Engineer: The target is a DUF6881 domain-containing protein from Paraburkholderia.

Target sequence: MRVSDKPGKADGEQKMDEAFQPIYIDVAWTHDFEAEPIRLVSQLDNQRYEVRKLEFFRDGRVGYADGLKSAMGTQLGELPVPPLIEINSDAQFDARIIESTLFNQLWSKHAFGPEA

Starting nanobody, numbered sequentially along the chain: QVQLVESGGGSVQAGGSLRLSCAASGTTSSIKAMGWFRQAPGKEREGVAALYTISGNPYYADSVKGRFTVSLDNAKNTVYLQMNSLKPEDTALYYCAATSLAGYLAGRSNFYDYWGQGTQVTVSA

Here is the predicted structure of the unmutated complex.
Amino acid sequence: MRVSDKPGKADGEQKMDEAFQPIYIDVAWTHDFEAEPIRLVSQLDNQRYEVRKLEFFRDGRVGYADGLKSAMGTQLGELPVPPLIEINSDAQFDARIIESTLFNQLWSKHAFGPEA
Amino acid sequence: QVQLVESGGGSVQAGGSLRLSCAASGTTSSIKAMGWFRQAPGKEREGVAALYTISGNPYYADSVKGRFTVSLDNAKNTVYLQMNSLKPEDTALYYCAATSLAGYLAGRSNFYDYWGQGTQVTVSA
Repeated sequence: MRVSDKPGKADGEQKMDEAFQPIYIDVAWTHDFEAEPIRLVSQLDNQRYEVRKLEFFRDGRVGYADGLKSAMGTQLGELPVPPLIEINSDAQFDARIIESTLFNQLWSKHAFGPEA
Repeated sequence: QVQLVESGGGSVQAGGSLRLSCAASGTTSSIKAMGWFRQAPGKEREGVAALYTISGNPYYADSVKGRFTVSLDNAKNTVYLQMNSLKPEDTALYYCAATSLAGYLAGRSNFYDYWGQGTQVTVSA
């Protein structure tokens, strides 16, 4: 698709490049638990480990973690995140890829507040 | 309620092998995933491997891929961790854990409901 110092002429219309970029996922979790998140939004590295994460709770609280700081008990995962097709094989979950701009907007809104 | 008992730890020279076992008892039909975690002195706990019951797929930390294999014996309610080509950096206290929540979350120790007491693995150079 794009661009480039490589020979080729991309075009078109779409665009998630095969280039080496972080993957961002947005996972809705349907359940009746009071204290578990209902939405998990993660930035993944090229080995599919979470490097930044937001968790949205039923009561409106938002947790976050980036390896240096955290809030609301949110923790980065300790194993690689499965492919979306595997996550979505469980009816409790609805996972999708999102763009970095959306992730960064959510991160800026929720993870850089002065204090809890 | 689920109880987990690990066994199989010990000391071995680099390049050697060990097999850890984790026997589960109690209401094991509610388990959605089982996993192995480890903690070395002075380090944070990290995930080693998990086996997700929905898909049957195992997942591994990159540092152990190709060397470790997780498997389940349903008849004995026992999960195993076969550890080959061991390295000194594999030295740690190894914990078995189980969760009833969901397989996707099995990579996160804070979503595990049940934990064993741990078994020590020591790999000398």

Analyst: Every structure and every mutation's effect here is inferred from computational predictions, not measured.

Engineer: Hypothetically, would Y to K at position 104 make this binder worse or better at binding?

Analyst: Far worse, by prediction. The binder's Y104, in CDR3, rests against the target's V27, V81, I87 and F93, while the lysine candidate cannot be placed reliably. That hydrophobic patch probably resists burying a charge.

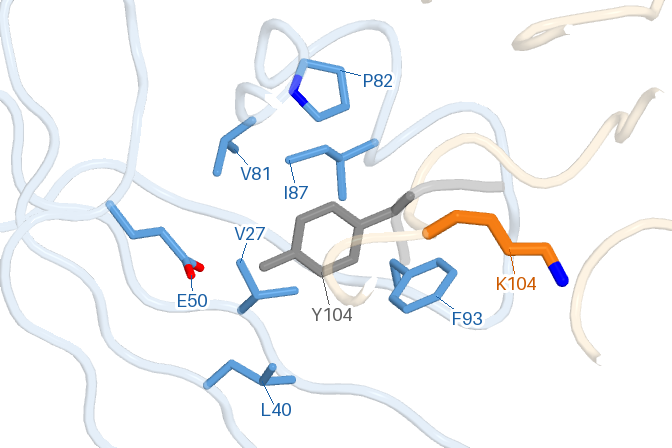
Y to K at position 104, with the old side chain gray, the new one orange, and target residues including V27, I87 and F93 blue. Only one of the repeated predictions is pictured each time, with dashes for its possible hydrogen bonds; the discussion ignores those that don't recur across predictions.

Engineer: What's R to D at position 108 likely to do to binding?

Analyst: Likely diminish it greatly. This CDR3 arginine forms a salt bridge with the target's E55, despite lying near positive K53. With aspartate, no dependable binding arrangement emerges, perhaps because E55 repels it.

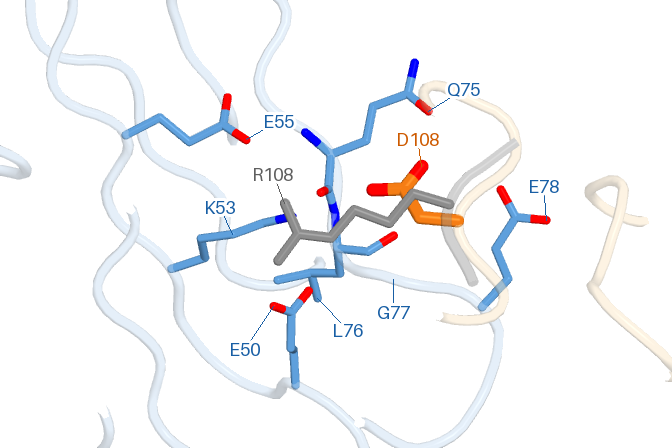
R to D at position 108, overlaid on the earlier pose beside target K53, E55 and G77.

Engineer: Categorise F to R at position 111: affinity-enhancing, affinity-reducing, or affinity-neutral.

Analyst: Affinity-neutral, as modelled. CDR3 trades ring packing against the target's W29, E36 and P37 for salt bridges to E36 and E55, apparently an even exchange. Phenylalanine stays.

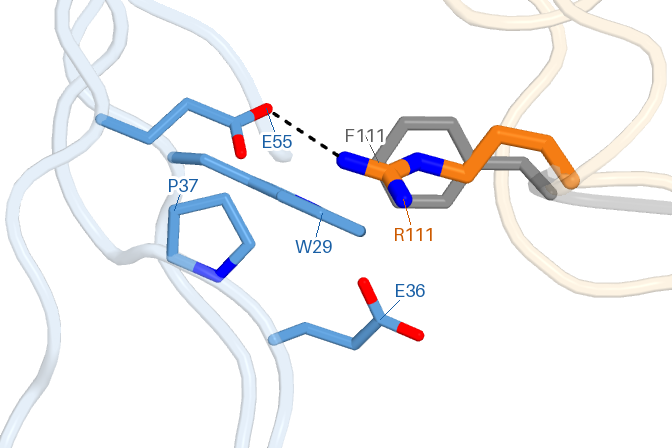
F to R at position 111, with target W29, E36, P37 and E55.

Engineer: Would N to E at position 110 make binding worse or better?

Analyst: Neither, in the prediction. N110 in CDR3 only grazes the target's G73 and Q75, so there may be little to lose, though glutamate sits near negative E55. The binder's L101 gains contact with target W29 but loses its backbone hydrogen bond to Q92. The starting design stands.

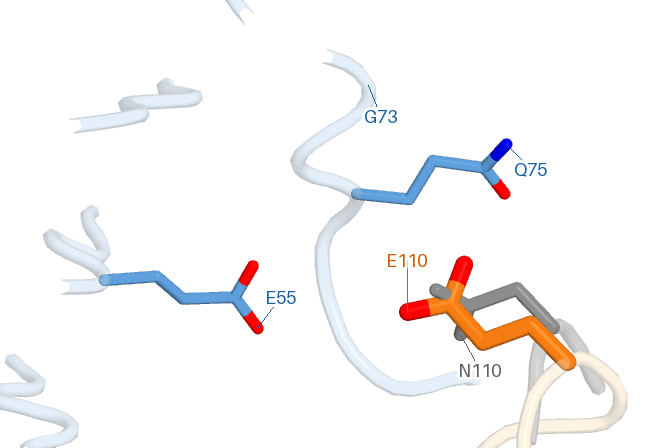
N to E at position 110, with target E55, G73 and Q75.

Engineer: What are R to Q at position 108 and F to K at position 111 likely to do together?

Analyst: Likely enhance binding, making this the best design so far. Q108 gives up the salt bridge to target E55 and stays against G77, but hydrogen-bonds to K53, where arginine faced a like charge. K111 replaces ring packing with salt bridges to target E36 and E55, and the binder's L101 gains contact with W29 and E36. The charges seem better matched, though neither mutation can be credited alone.

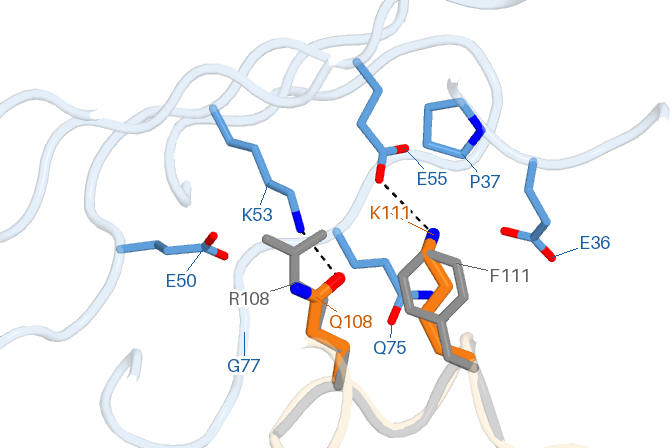
R to Q at position 108 and F to K at position 111, with target E36, K53 and E55.

Engineer: How would you categorise Q to R at position 108 with S to H at position 109?

Analyst: Strongly affinity-reducing, by prediction. Arginine engages the target's Q75 and E78 instead of K53. Histidine loses serine's hydrogen bond to E78, and the binder's K111 loses its bridge to E55. The pair seems to disturb a polar network and is dropped.

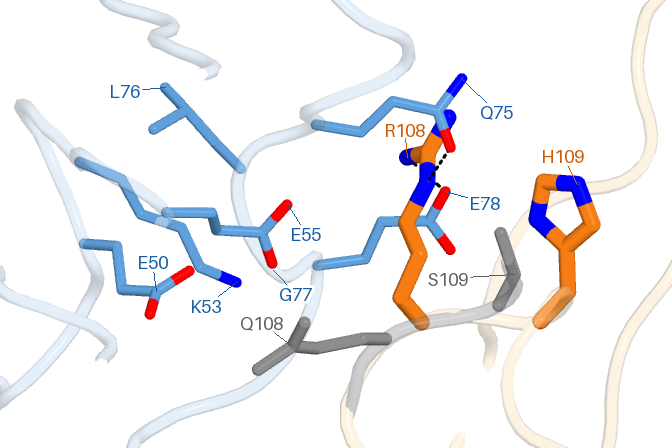
Q to R at position 108 and S to H at position 109, with target K53, Q75 and E78.

Engineer: Hypothetically, would G to S at position 107 weaken or strengthen binding?

Analyst: Neither is predicted, so glycine stays. Both residues hydrogen-bond through the CDR3 backbone to the backbone of target E78 and L79. Serine adds packing against L79, apparently to little effect.

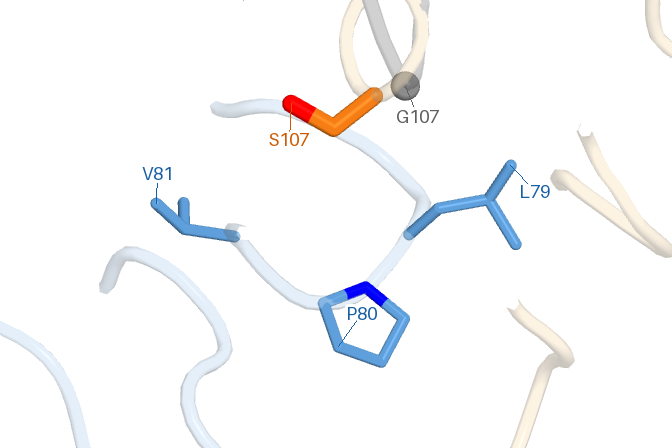
G to S at position 107, with target L79, P80 and V81.

Engineer: What's the likely effect of Y to I at position 52?

Analyst: Enhanced binding is expected, and the mutation is kept. Either CDR2 side chain lies against the target's P82 and E86, so the contacts don't explain the gain. The smaller isoleucine may simply fit more comfortably.

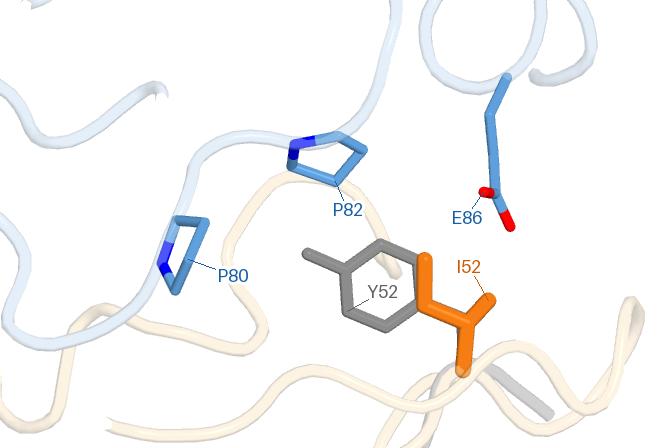
Y to I at position 52, with target P80, P82 and E86.

Engineer: Categorise L to Y at position 101 with K to N at position 111.

Analyst: Computed to be affinity-neutral, so neither is adopted. In CDR3, tyrosine keeps leucine's contacts with target W29, F33, E36 and Q92, while asparagine loses both of lysine's salt bridges. Other contacts shift both ways, and gains such as a backbone hydrogen bond from binder Y60 to target Y49 may compensate.

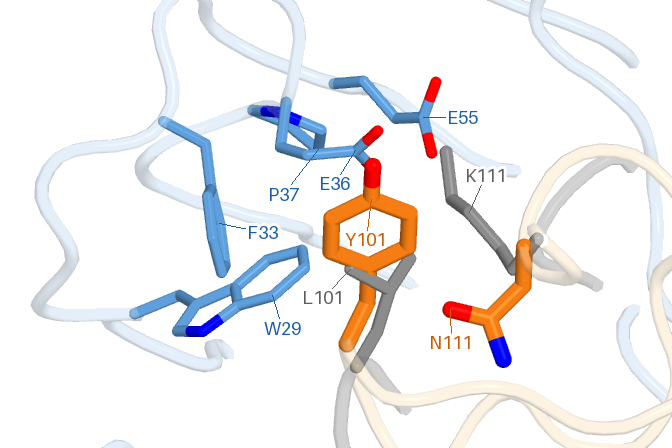
L to Y at position 101 and K to N at position 111, with target W29, F33, E36 and E55.

Engineer: Would A to V at position 50 plus G to I at position 103 make a worse binder or a better one?

Analyst: A much worse one, as modelled. Valine in CDR2 firms up a marginal contact with target L79, while isoleucine in CDR3, like glycine, only skims the surface around P82 and D90. The binder's G47 loses its backbone hydrogen bond to target E78. These contacts explain little, though added bulk might distort the loops.

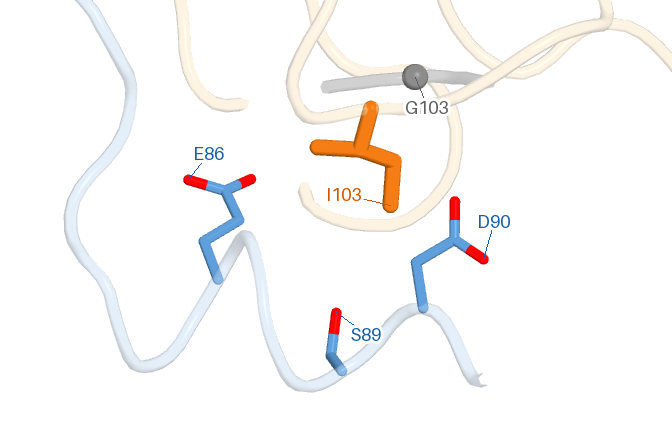
G to I at position 103, with target E86, S89 and D90.

Engineer: What are I to Y at position 52 and A to L at position 106 likely to do?

Analyst: Likely diminish binding sharply. Tyrosine now just brushes target E86 and loses P82, while leucine, like alanine, makes only glancing contact. Backbone hydrogen bonds from binder L101 to target Q92 and from binder G107 to target L79 disappear, suggesting that the pair unsettles CDR3.

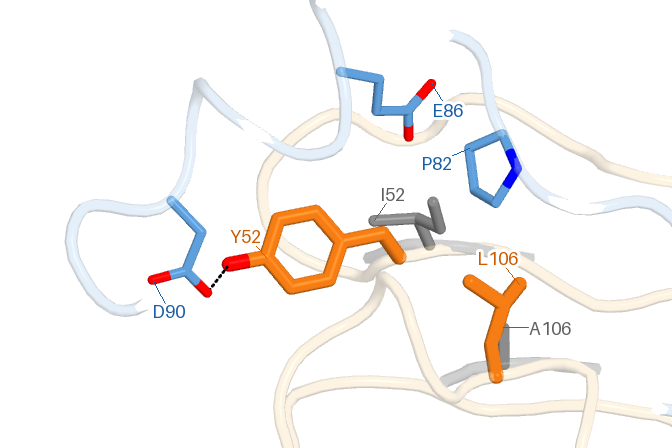
I to Y at position 52 and A to L at position 106, with target P82, E86 and D90.

Engineer: Which category fits L to R at position 101?

Analyst: Affinity-reducing, in the prediction. Arginine preserves the contacts with target W29, F33, E36 and Q92 and adds a salt bridge to E36, so contacts alone don't account for it. Partly burying a charge beside those aromatic rings may cost more than the bridge returns.

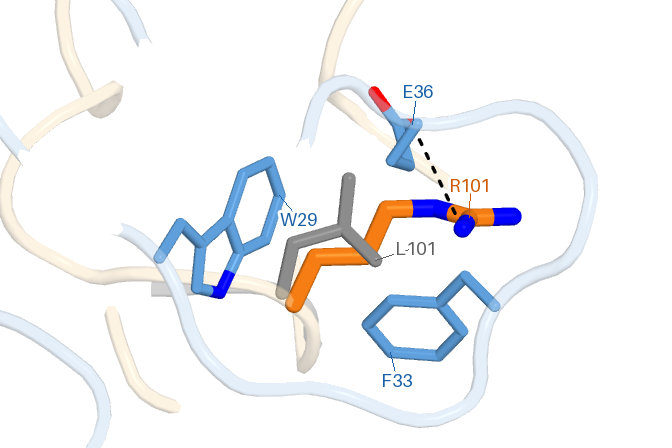
L to R at position 101, with target W29, F33 and E36.

Engineer: On the best design so far, would N to E at position 110 make binding worse or better?

Analyst: Predicted to be far worse. Here N110 rests against target Q75, and the glutamate candidate has no reliable placement. The same mutation was neutral before positions 52, 108 and 111 changed. Perhaps the altered loop leaves less room to keep a negative charge away from the target's acids.

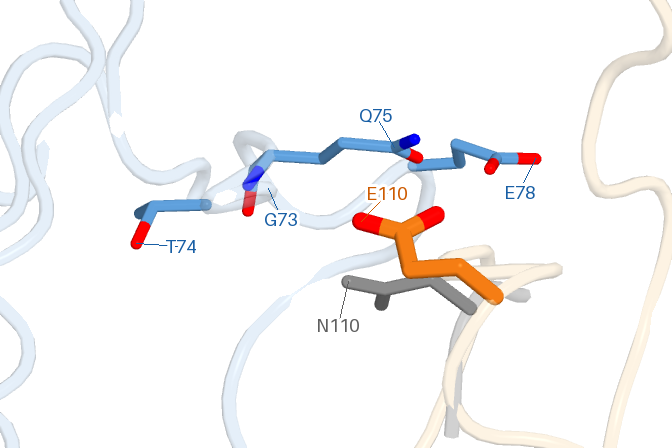
N to E at position 110, overlaid on the earlier pose beside target G73, Q75 and E78.

Engineer: What should we expect from A to P at position 50 with Y to H at position 59?

Analyst: Likely much weaker binding. In CDR2, proline presses closer to target L79, while histidine keeps P82 and the E86 hydrogen bond but loses P83. The binder's F37 and G47 also lose target E78, and its I52 loses E86. Backbone strain from proline or the smaller ring at 59 could be responsible.

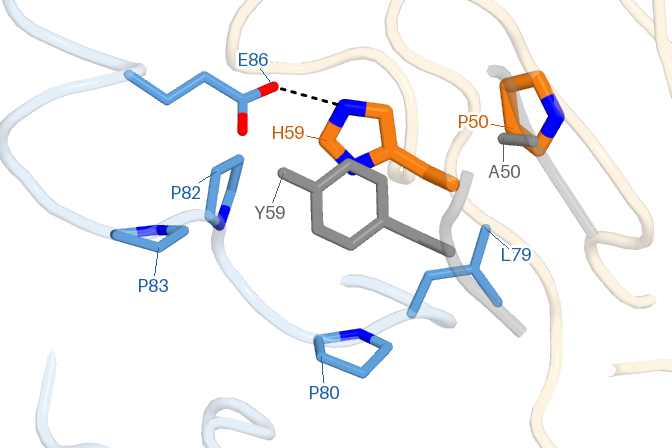
A to P at position 50 and Y to H at position 59, with target L79, P82, P83 and E86.

Engineer: Categorise L to Y at position 105.

Analyst: Affinity-enhancing, by prediction, and it is kept. This CDR3 residue stays against target W29 and now reaches L40. The larger ring probably fills that hydrophobic surface better, outweighing the contacts lost between binder F37 and G47 and target E78, and between binder Y104 and target V81.

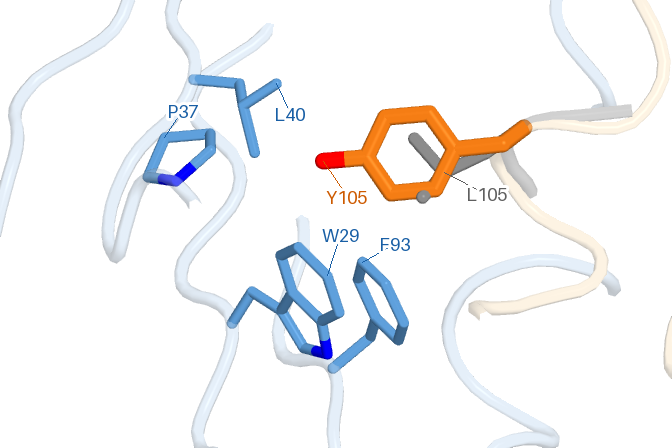
L to Y at position 105, with target W29, P37, L40 and F93.

Engineer: Which design comes out best overall?

Analyst: The one carrying I52, Y105, Q108 and K111. It is predicted to bind far better than the starting design, with a confidently modelled interface.

Final sequence: QVQLVESGGGSVQAGGSLRLSCAASGTTSSIKAMGWFRQAPGKEREGVAALITISGNPYYADSVKGRFTVSLDNAKNTVYLQMNSLKPEDTALYYCAATSLAGYYAGQSNKYDYWGQGTQVTVSA

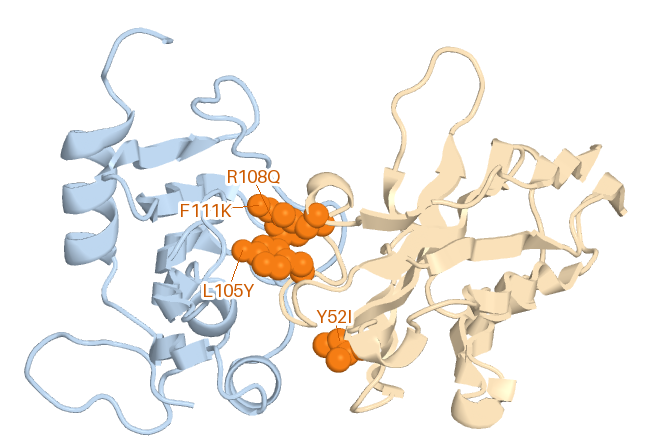
The final complex, with the target pale blue, the binder pale orange and the changed side chains as orange spheres.

Engineer: So what does this target want from a binder?

Analyst: The predictions favor aromatic residues at binder positions 104 and 105 against the target's V27, W29, L40, I87 and F93, with an uncharged, hydrophobic residue at 101 beside F33. They also favor neutral, polar Q108 facing target K53, paired with positive K111 near E36, although a positive charge at 111 alone brought no gain with arginine.

The binder's backbone at 107 pairs with target E78 and L79, and its S109 hydrogen-bonds to E78. In CDR2, compact I52 and aromatic Y59 cover target P82, while S55, N57 and Y59 hydrogen-bond to E86. Framework D62 engages target Q47 and Y49.

The predictions argue against positive charge at 101 or 104, aspartate at 108, and glutamate at 110 in the improved design. They also disfavor enlarging 50, 103, 106 or 109 and shrinking 59, though that evidence comes only from paired mutations.